# Mutating a Nanobody Against a JAB Domain Protein

The target is a JAB domain-containing protein from Synechococcales, possibly only one domain of it. The binder is a nanobody. Both chains are numbered sequentially from their first residue.

Target sequence: MIAPSKLLLRCGCLTILERTLLASWPEEGCALLIGSQGEGSSLRLDHVWPGCNRWGRQPDLQPWGAGETPGRDCNFLLDPREQLAAQRWSRQHQQWIIGVAHSHPHSPPVPSAADRCRGVPHQLMLILSAQQGLRAWWLEEDRQVRPVPIDVD

Starting nanobody: QVQLVESGGGLVQAGGSLRLSCAASGRTDSLKAVGWFRQAQGKEREFVATIILIVGKTYYTNSVKGRFTISRDDATNTVYLQMNSLKPEDTAIYYCAAIGIRSVGPATRPEEYDYWGQGTQVTVSS

The two are predicted to dock like this:
Amino acid sequence: MIAPSKLLLRCGCLTILERTLLASWPEEGCALLIGSQGEGSSLRLDHVWPGCNRWGRQPDLQPWGAGETPGRDCNFLLDPREQLAAQRWSRQHQQWIIGVAHSHPHSPPVPSAADRCRGVPHQLMLILSAQQGLRAWWLEEDRQVRPVPIDVD
Amino acid sequence: QVQLVESGGGLVQAGGSLRLSCAASGRTDSLKAVGWFRQAQGKEREFVATIILIVGKTYYTNSVKGRFTISRDDATNTVYLQMNSLKPEDTAIYYCAAIGIRSVGPATRPEEYDYWGQGTQVTVSS
């Protein structure tokens, strides 16, 4: 799967996303992104699925040690039950999980090494900074990131 | 529709203080941020301060940190810029501006602001 040319957002969906991600301010917020194929090679955000990832907020669910788990073990972002529910719901609506979103309360909207480690390749990563705005990124198989333009209707 | 009206500008001596006000009217419940920009003669408009309304977090350009304070009064839909320890280089036209619902970019960039006031002159003399 290749990086989309852009992400299409309705203003209403953008508002819901921002409120969802900032609800836990000053703590990091998160959500699953459910969407569909847009025109050409674009993706559309259709639905914001609220959910805090268990990895960052429930340390007893982390696999090992005091530090981050490097490599393959860094792919936890949400409660597995919420992820399954979102997958089930999205299939019923002819949509799929196109990525994840989270907020950076104190840093730019750029993926950190931890973010790249935790992400799912070939999905969008949306990051919101209250001051610096919302950025969209595509996570490549080698875990490098590529910016994706956001087009707000 | 949102309208922004600045007030409180004027002439003040170096070291003095001034408080600018920005009264917002119209559909103000849709605003995401309110900020201040300034433009000195012969220069480009520059970011001064902004407040992100949903979280109440404030941001300042480096040259005004510790001297200027942005605040809001939700009851009157007014945002203030308290300017202390003023310097001659603070002389500029000060503009109030607001970000609406469509913006995704940084609140420090004037391109992200949908609504602008007419500006108020601040002159700091020695």

The starting design sits on the target with all three CDRs. In CDR1, K32 forms a salt bridge with target E18. In CDR2, I52 packs on target A130, I54 on R19, V55 on L22 and W25, K57 on W25, and Y59 on Q131. CDR3 does the most: I101 and R102 rest on target C11, R102 also hydrogen-bonds to the backbone of V152 and D153, V104 packs on L14 and L134 and pairs backbone to backbone with L134, and A107 pairs the same way with Q131. P106 and T108 pack on Q132 and Q131.

Everything here, structures and outcomes alike, is computed by models; no effect has been checked at the bench.

Each mutant is compared with the parent, the best design so far. A mutant predicted to bind better becomes the new parent; otherwise the parent stays.

## 1. Y59T with A107L

Problem: In the parent, Y59 (CDR2) packs on target Q131, and A107 (CDR3) pairs with Q131 through its backbone. So if I introduce Y59T and A107L together, does predicted binding go down?

Solution: Yes, it drops plainly, and the parent stays. T59 and L107 both pack on target Q131, and the backbone pairing survives. Losing the broad aromatic ring at 59 may matter, but the two mutations are not separated here.

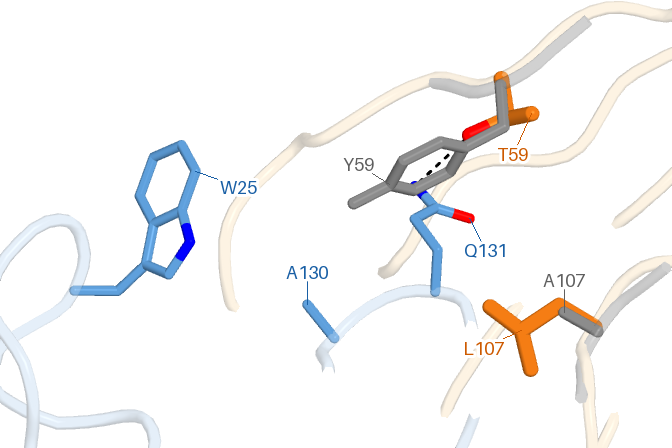
Close-up of Y59T and A107L, with the old side chains gray, the new ones orange, and target residues W25, A130 and Q131 blue. In every panel, a dashed line is a polar contact in that particular model; the text counts only contacts that most of the models share.

## 2. Y59F

Problem: Y59 still packs on target Q131. Say what Y59F, which removes only the hydroxyl, does to the predicted interaction with the target.

Solution: Nothing notable; the interaction is predicted to hold, and the parent stays. F59 packs on Q131 just as the tyrosine does. The aromatic ring is probably the useful part, with the hydroxyl adding little.

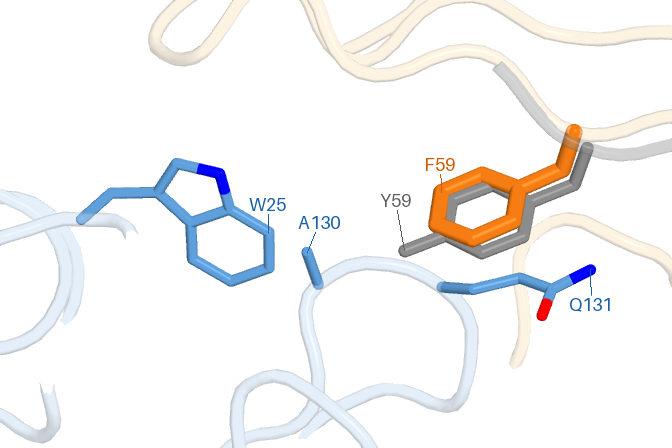
Close-up of Y59F beside target residues W25, A130 and Q131.

## 3. I52W

Problem: I52 (CDR2) packs on target A130. Could I52W cost the binder some of its predicted grip?

Solution: Yes, the grip is expected to loosen plainly, and the parent stays. W52 reaches more of the target, packing on L22, L128 and A130, but the neighboring binder residue I54 loses its packing on R19. The likely reason is bulk: the large ring seems to disturb its surroundings.

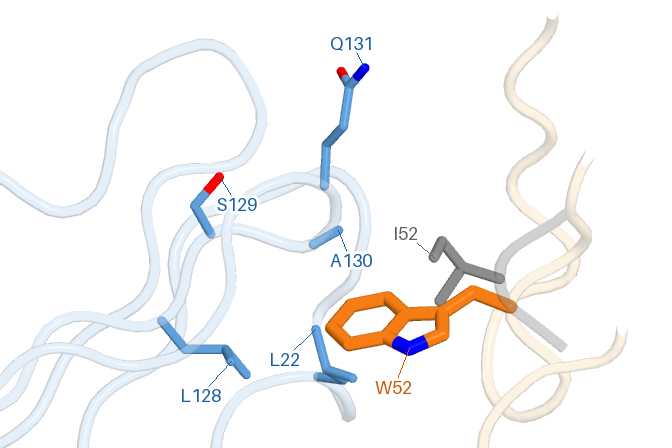
Close-up of I52W beside target residues L22, L128, S129, A130 and Q131.

## 4. R102I

Problem: R102 (CDR3) packs on target C11, and its side chain hydrogen-bonds to the backbone of V152 and D153. So if I introduce R102I, does predicted binding go down?

Solution: Yes, it drops by a wide margin, and the parent stays. The model cannot place this mutant reliably, so its new contacts can't be read. A plausible reason is that isoleucine's side chain has no hydrogen bonds to offer that backbone.

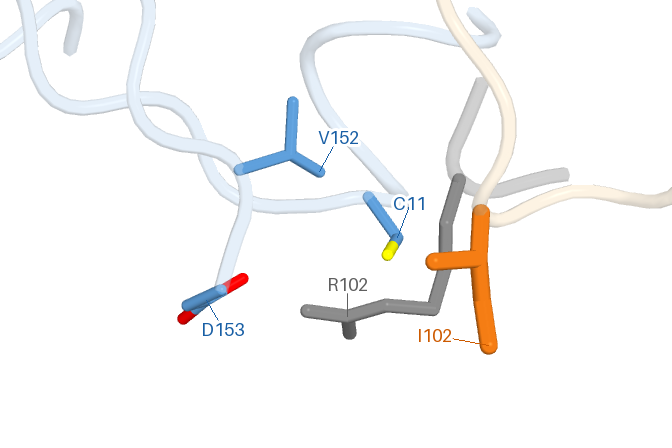
Close-up of R102I, with the mutant laid onto the earlier design's pose, beside target residues C11, V152 and D153.

## 5. G56D

Problem: G56 (CDR2) has no steady contact with the target. Say what G56D does to the predicted interaction.

Solution: It tightens the interaction, by a plain step in the prediction, and the mutant becomes the parent. D56 makes no steady target contact either, so the contacts don't explain the gain.

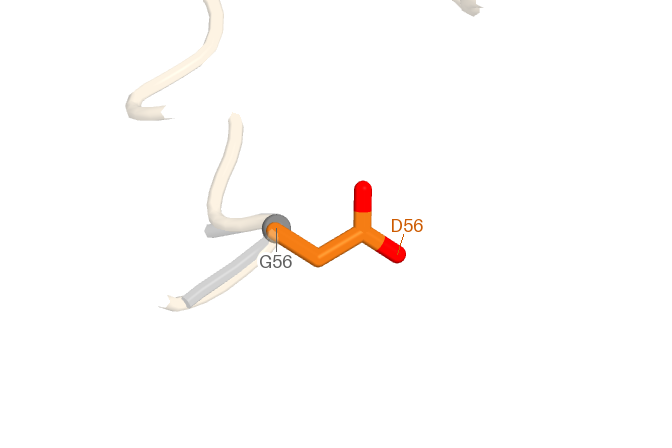
Close-up of G56D, where no target residue is close enough to be drawn.

## 6. V104I

Problem: V104 (CDR3) packs on target L14 and L134 and pairs with L134 through its backbone. Could V104I, which adds one carbon, cost the binder some of its predicted grip?

Solution: No, the grip is predicted to tighten plainly, and this mutant becomes the parent. I104 keeps the backbone pairing and packs on target L14, I150 and V152, while R102 loses its hydrogen bond to D153. The larger greasy side chain probably fills this hydrophobic patch better.

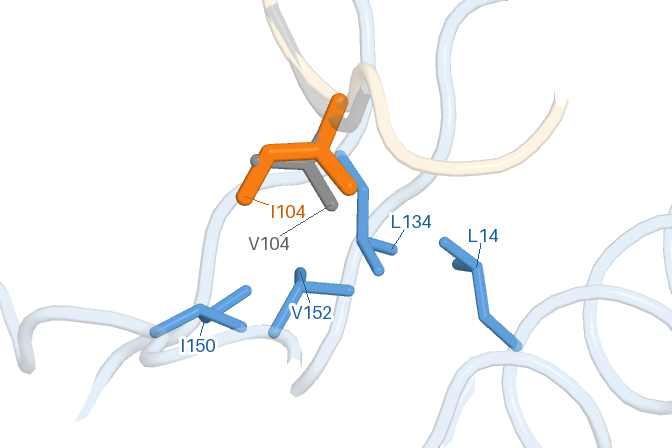
Close-up of V104I beside target residues L14, L134, I150 and V152.

## 7. A107V

Problem: A107 pairs with target Q131 through its backbone, with little side chain to add. So if I introduce A107V, does predicted binding go down?

Solution: No, it holds about steady, and the parent stays. V107 keeps the backbone pairing and also packs on Q131. That small extra contact, with a polar residue, seems to be worth little by itself.

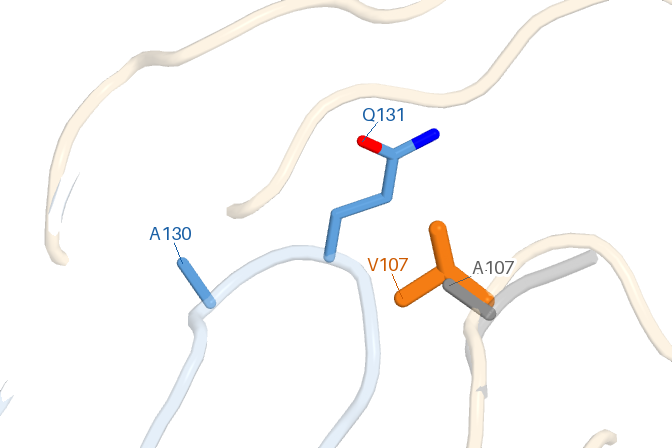
Close-up of A107V beside target residues A130 and Q131.

## 8. I52S with D56G

Problem: In the current parent, I52 packs on target A130 and Q131, while D56 has no steady target contact. Say what I52S and D56G together do to the predicted interaction.

Solution: They loosen it plainly, and the parent stays. S52 only grazes Q131, and G56 touches nothing steadily. K57 gains hydrogen bonds to the target at P105 and Q131 and packs on Q131, yet this does not make up the difference. Small, polar serine offers less greasy surface, though D56G may share the blame.

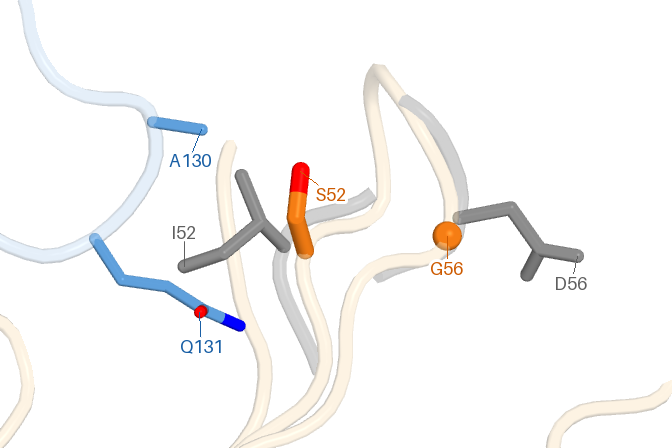
Close-up of I52S and D56G beside target residues A130 and Q131.

## 9. I52W, in the newer parent

Problem: The tryptophan returns, now alongside D56 and I104. I52 packs on target A130 and Q131. Could I52W cost this binder some of its predicted grip?

Solution: Yes, the grip loosens by a wide margin in the prediction, and the parent stays. W52 packs only on A130, and I54 again loses R19, although I104 gains packing on L134. As before, the bulky ring seems poorly accommodated.

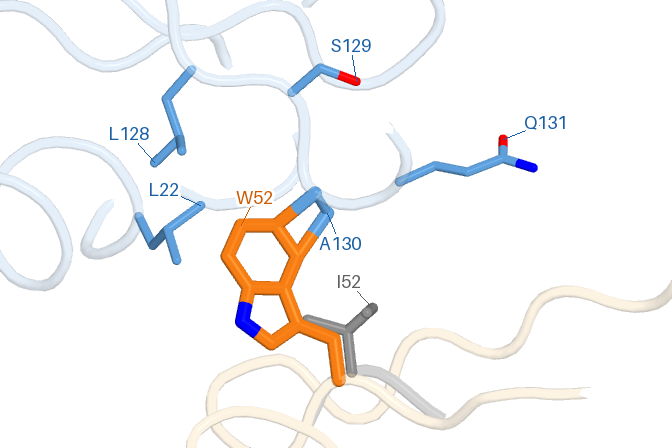
Close-up of I52W in the newer parent, beside target residues L22, L128, S129, A130 and Q131.

## 10. I52W with A107V

Problem: I52 packs on target A130 and Q131, and A107 pairs with Q131 through its backbone. So if I introduce I52W and A107V together, does predicted binding go down?

Solution: No, it goes up plainly, and the double mutant becomes the parent. W52 now packs on target L22 and W25. V107 packs on A130 and shifts its backbone pairing there. K57's side chain gains hydrogen bonds to the backbone of A23 and W25, while Y59 loses Q131. Aromatic and greasy contact with L22 and W25 probably helps, but only the pair of mutations achieves it.

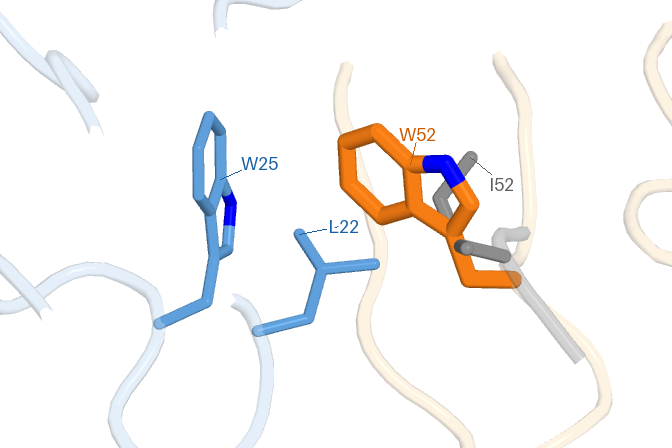
Close-up of I52W, with the old binder laid onto the new pose, beside target residues L22 and W25.

## 11. K57L with S103W

Problem: K57 (CDR2) packs on target W25 and hydrogen-bonds to the backbone of A23 and W25. S103 (CDR3) lightly touches L14 and E18. Say what K57L and S103W together do to the predicted interaction.

Solution: They loosen it by a wide margin, and the parent stays. L57 still packs on W25 but cannot make the side-chain hydrogen bonds. W103 spreads over target E18, L22, L128, A130 and G133, while W52 leaves L22 and W25 for A130. The lost hydrogen bonds are one likely cause, but the mutations are not separated.

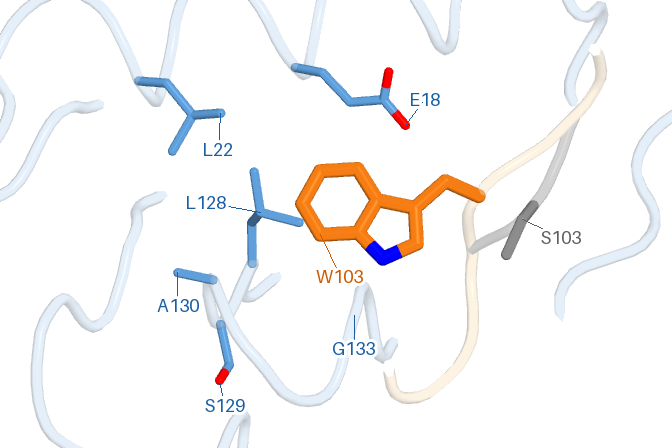
Close-up of S103W beside target residues E18, L22, L128, S129, A130 and G133.

## 12. I101E with I104V

Problem: I101 (CDR3) packs on target C11. I104 packs on L14 and I150 and pairs with L134 through its backbone. Could I101E and I104V together cost the binder some of its predicted grip?

Solution: Yes, the grip loosens plainly in the prediction, and the parent stays. E101 has no steady target contact. V104 moves to E18, leaving L14, I150 and L134, and S103 gains a hydrogen bond to E18. Swapping a greasy side chain for a charged one at 101 is a likely handicap, though the pair can't be split.

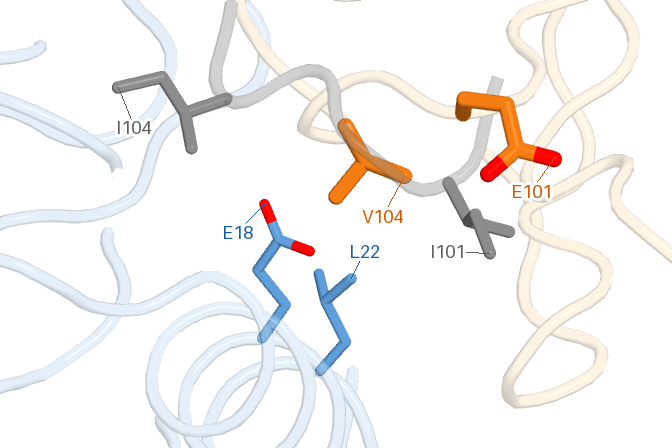
Close-up of I104V and I101E, with the old binder laid onto the new pose, beside target residues E18 and L22.

## 13. G105D

Problem: G105 (CDR3) lightly brushes target G133. So if I introduce G105D, does predicted binding go down?

Solution: No, it holds about steady, and the parent stays. D105 brushes G133 just as lightly, and R102 gains packing on C11. With so little contact before or after, the added charge probably has little to act on.

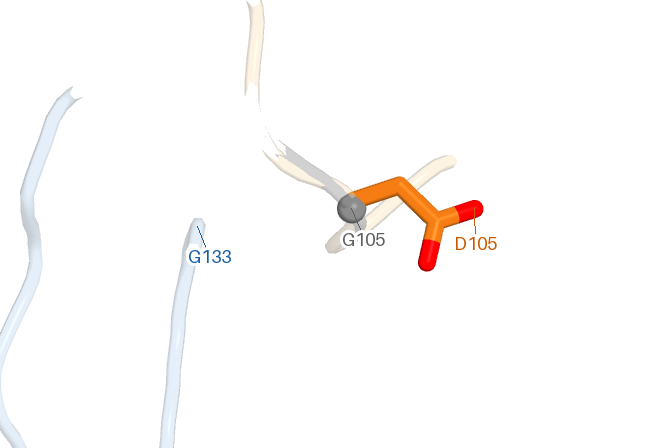
Close-up of G105D beside target residue G133.

## 14. T108V

Problem: T108 (CDR3) packs on target A130, and its side chain hydrogen-bonds to that residue's backbone. Say what T108V does to the predicted interaction.

Solution: Nothing notable; the interaction is expected to hold, and the parent stays. V108 gives up the hydrogen bond but still packs on A130. Valine is close to threonine in size, which may be why so little changes.

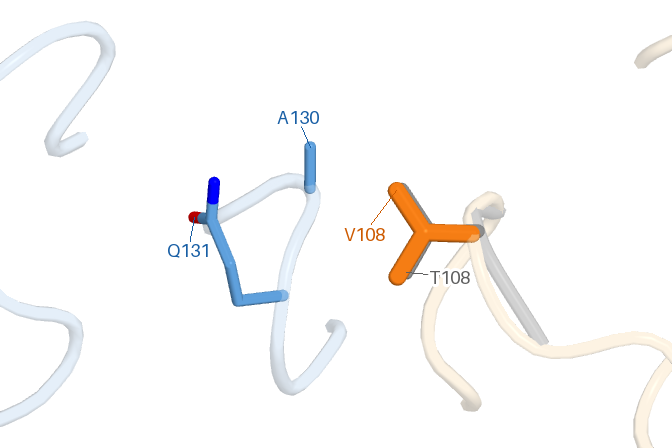
Close-up of T108V beside target residues A130 and Q131.

## 15. G105R

Problem: G105 still only brushes target G133. Could G105R, long and positively charged, cost the binder some of its predicted grip?

Solution: No, the grip stays about as before, and so does the parent. R105 also just brushes G133. W52 gains packing on A130, while T108 loses its hydrogen bond there. Position 105 probably lies too far out for its side chain to count for much.

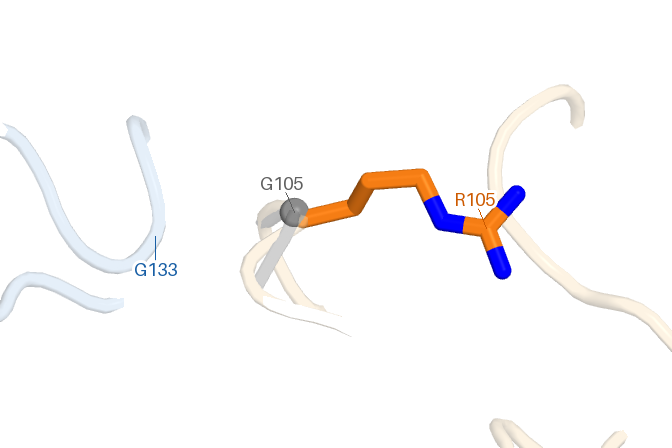
Close-up of G105R beside target residue G133.

## 16. I104D

Problem: I104 packs on target L14 and I150, with its backbone paired to L134. So if I introduce I104D, does predicted binding go down?

Solution: Yes, it drops by a wide margin, and the parent stays. D104 keeps the backbone pairing and packs on V152, but L14 and I150 are lost, as is R102's hydrogen bond to V152. A charged side chain is likely a poor match for this greasy patch.

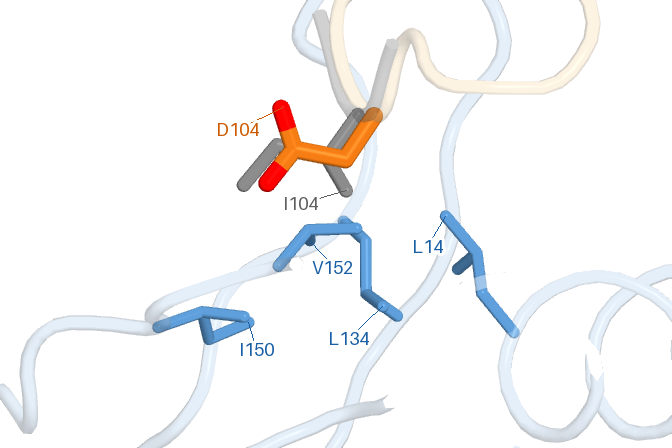
Close-up of I104D beside target residues L14, L134, I150 and V152.

## 17. S103M

Problem: S103 lightly touches target L14 and E18. Say what S103M does to the predicted interaction.

Solution: It loosens the interaction by a wide margin, and the parent stays. The model finds no trustworthy placement for this mutant, so the contacts can't explain the loss. The extra bulk of methionine is one possible cause.

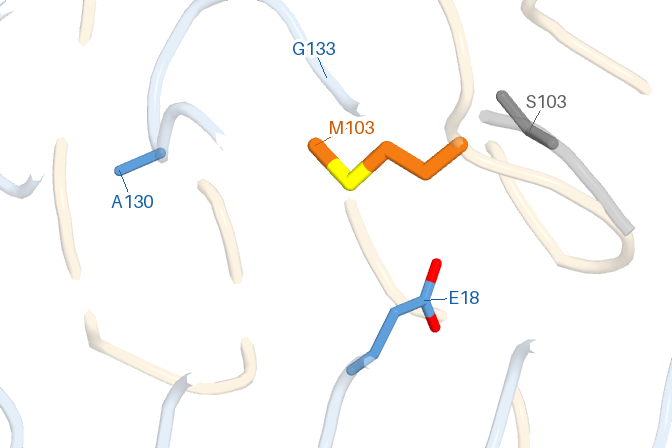
Close-up of S103M beside target residues E18, A130 and G133.

## The final design

The best design is the double mutant from problem 10. It carries I52W, G56D, V104I and A107V, and is predicted to bind far better than the starting nanobody.

Final nanobody: QVQLVESGGGLVQAGGSLRLSCAASGRTDSLKAVGWFRQAQGKEREFVATIWLIVDKTYYTNSVKGRFTISRDDATNTVYLQMNSLKPEDTAIYYCAAIGIRSIGPVTRPEEYDYWGQGTQVTVSS

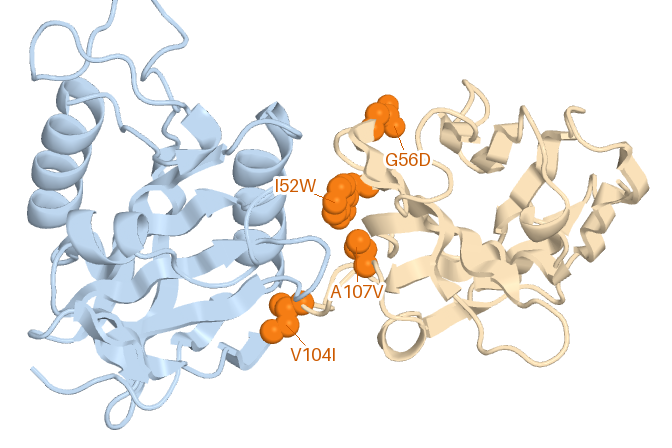
The whole final complex, with the target pale blue, the binder pale orange, and the side chains that differ from the start shown as orange spheres.

## What this target wants from a binder

The predictions favor a CDR3 that buries a greasy side chain at 104, against target L14 and I150. Isoleucine beats valine there, and aspartate fails badly. Beside it, R102 should stay: its hydrogen bonds to the backbone of V152 and D153 look hard to replace. Isoleucine at 101 suits C11, though the evidence against glutamate comes from a double mutant.

In CDR2, tryptophan at 52 is favored only together with valine at 107, when it reaches target L22 and W25; alone, it hurts in both parents tried. Valine at 107 without it is neutral. An aromatic at 59 seems sensible, since phenylalanine matches tyrosine, while the loss with threonine is shared with A107L. Lysine at 57 is worth keeping for its hydrogen bonds, with the caution that K57L was tried only alongside S103W. Aspartate at 56 is favored for reasons the contacts do not show.

Avoid bulk at 103, where methionine alone is costly and tryptophan fares badly in a pair. Positions 105 and 108 tolerate the changes tried, so they are poor places to look for large gains. K32, with its salt bridge to target E18, is never mutated here; keeping it is prudent, but its worth is untested even in the model.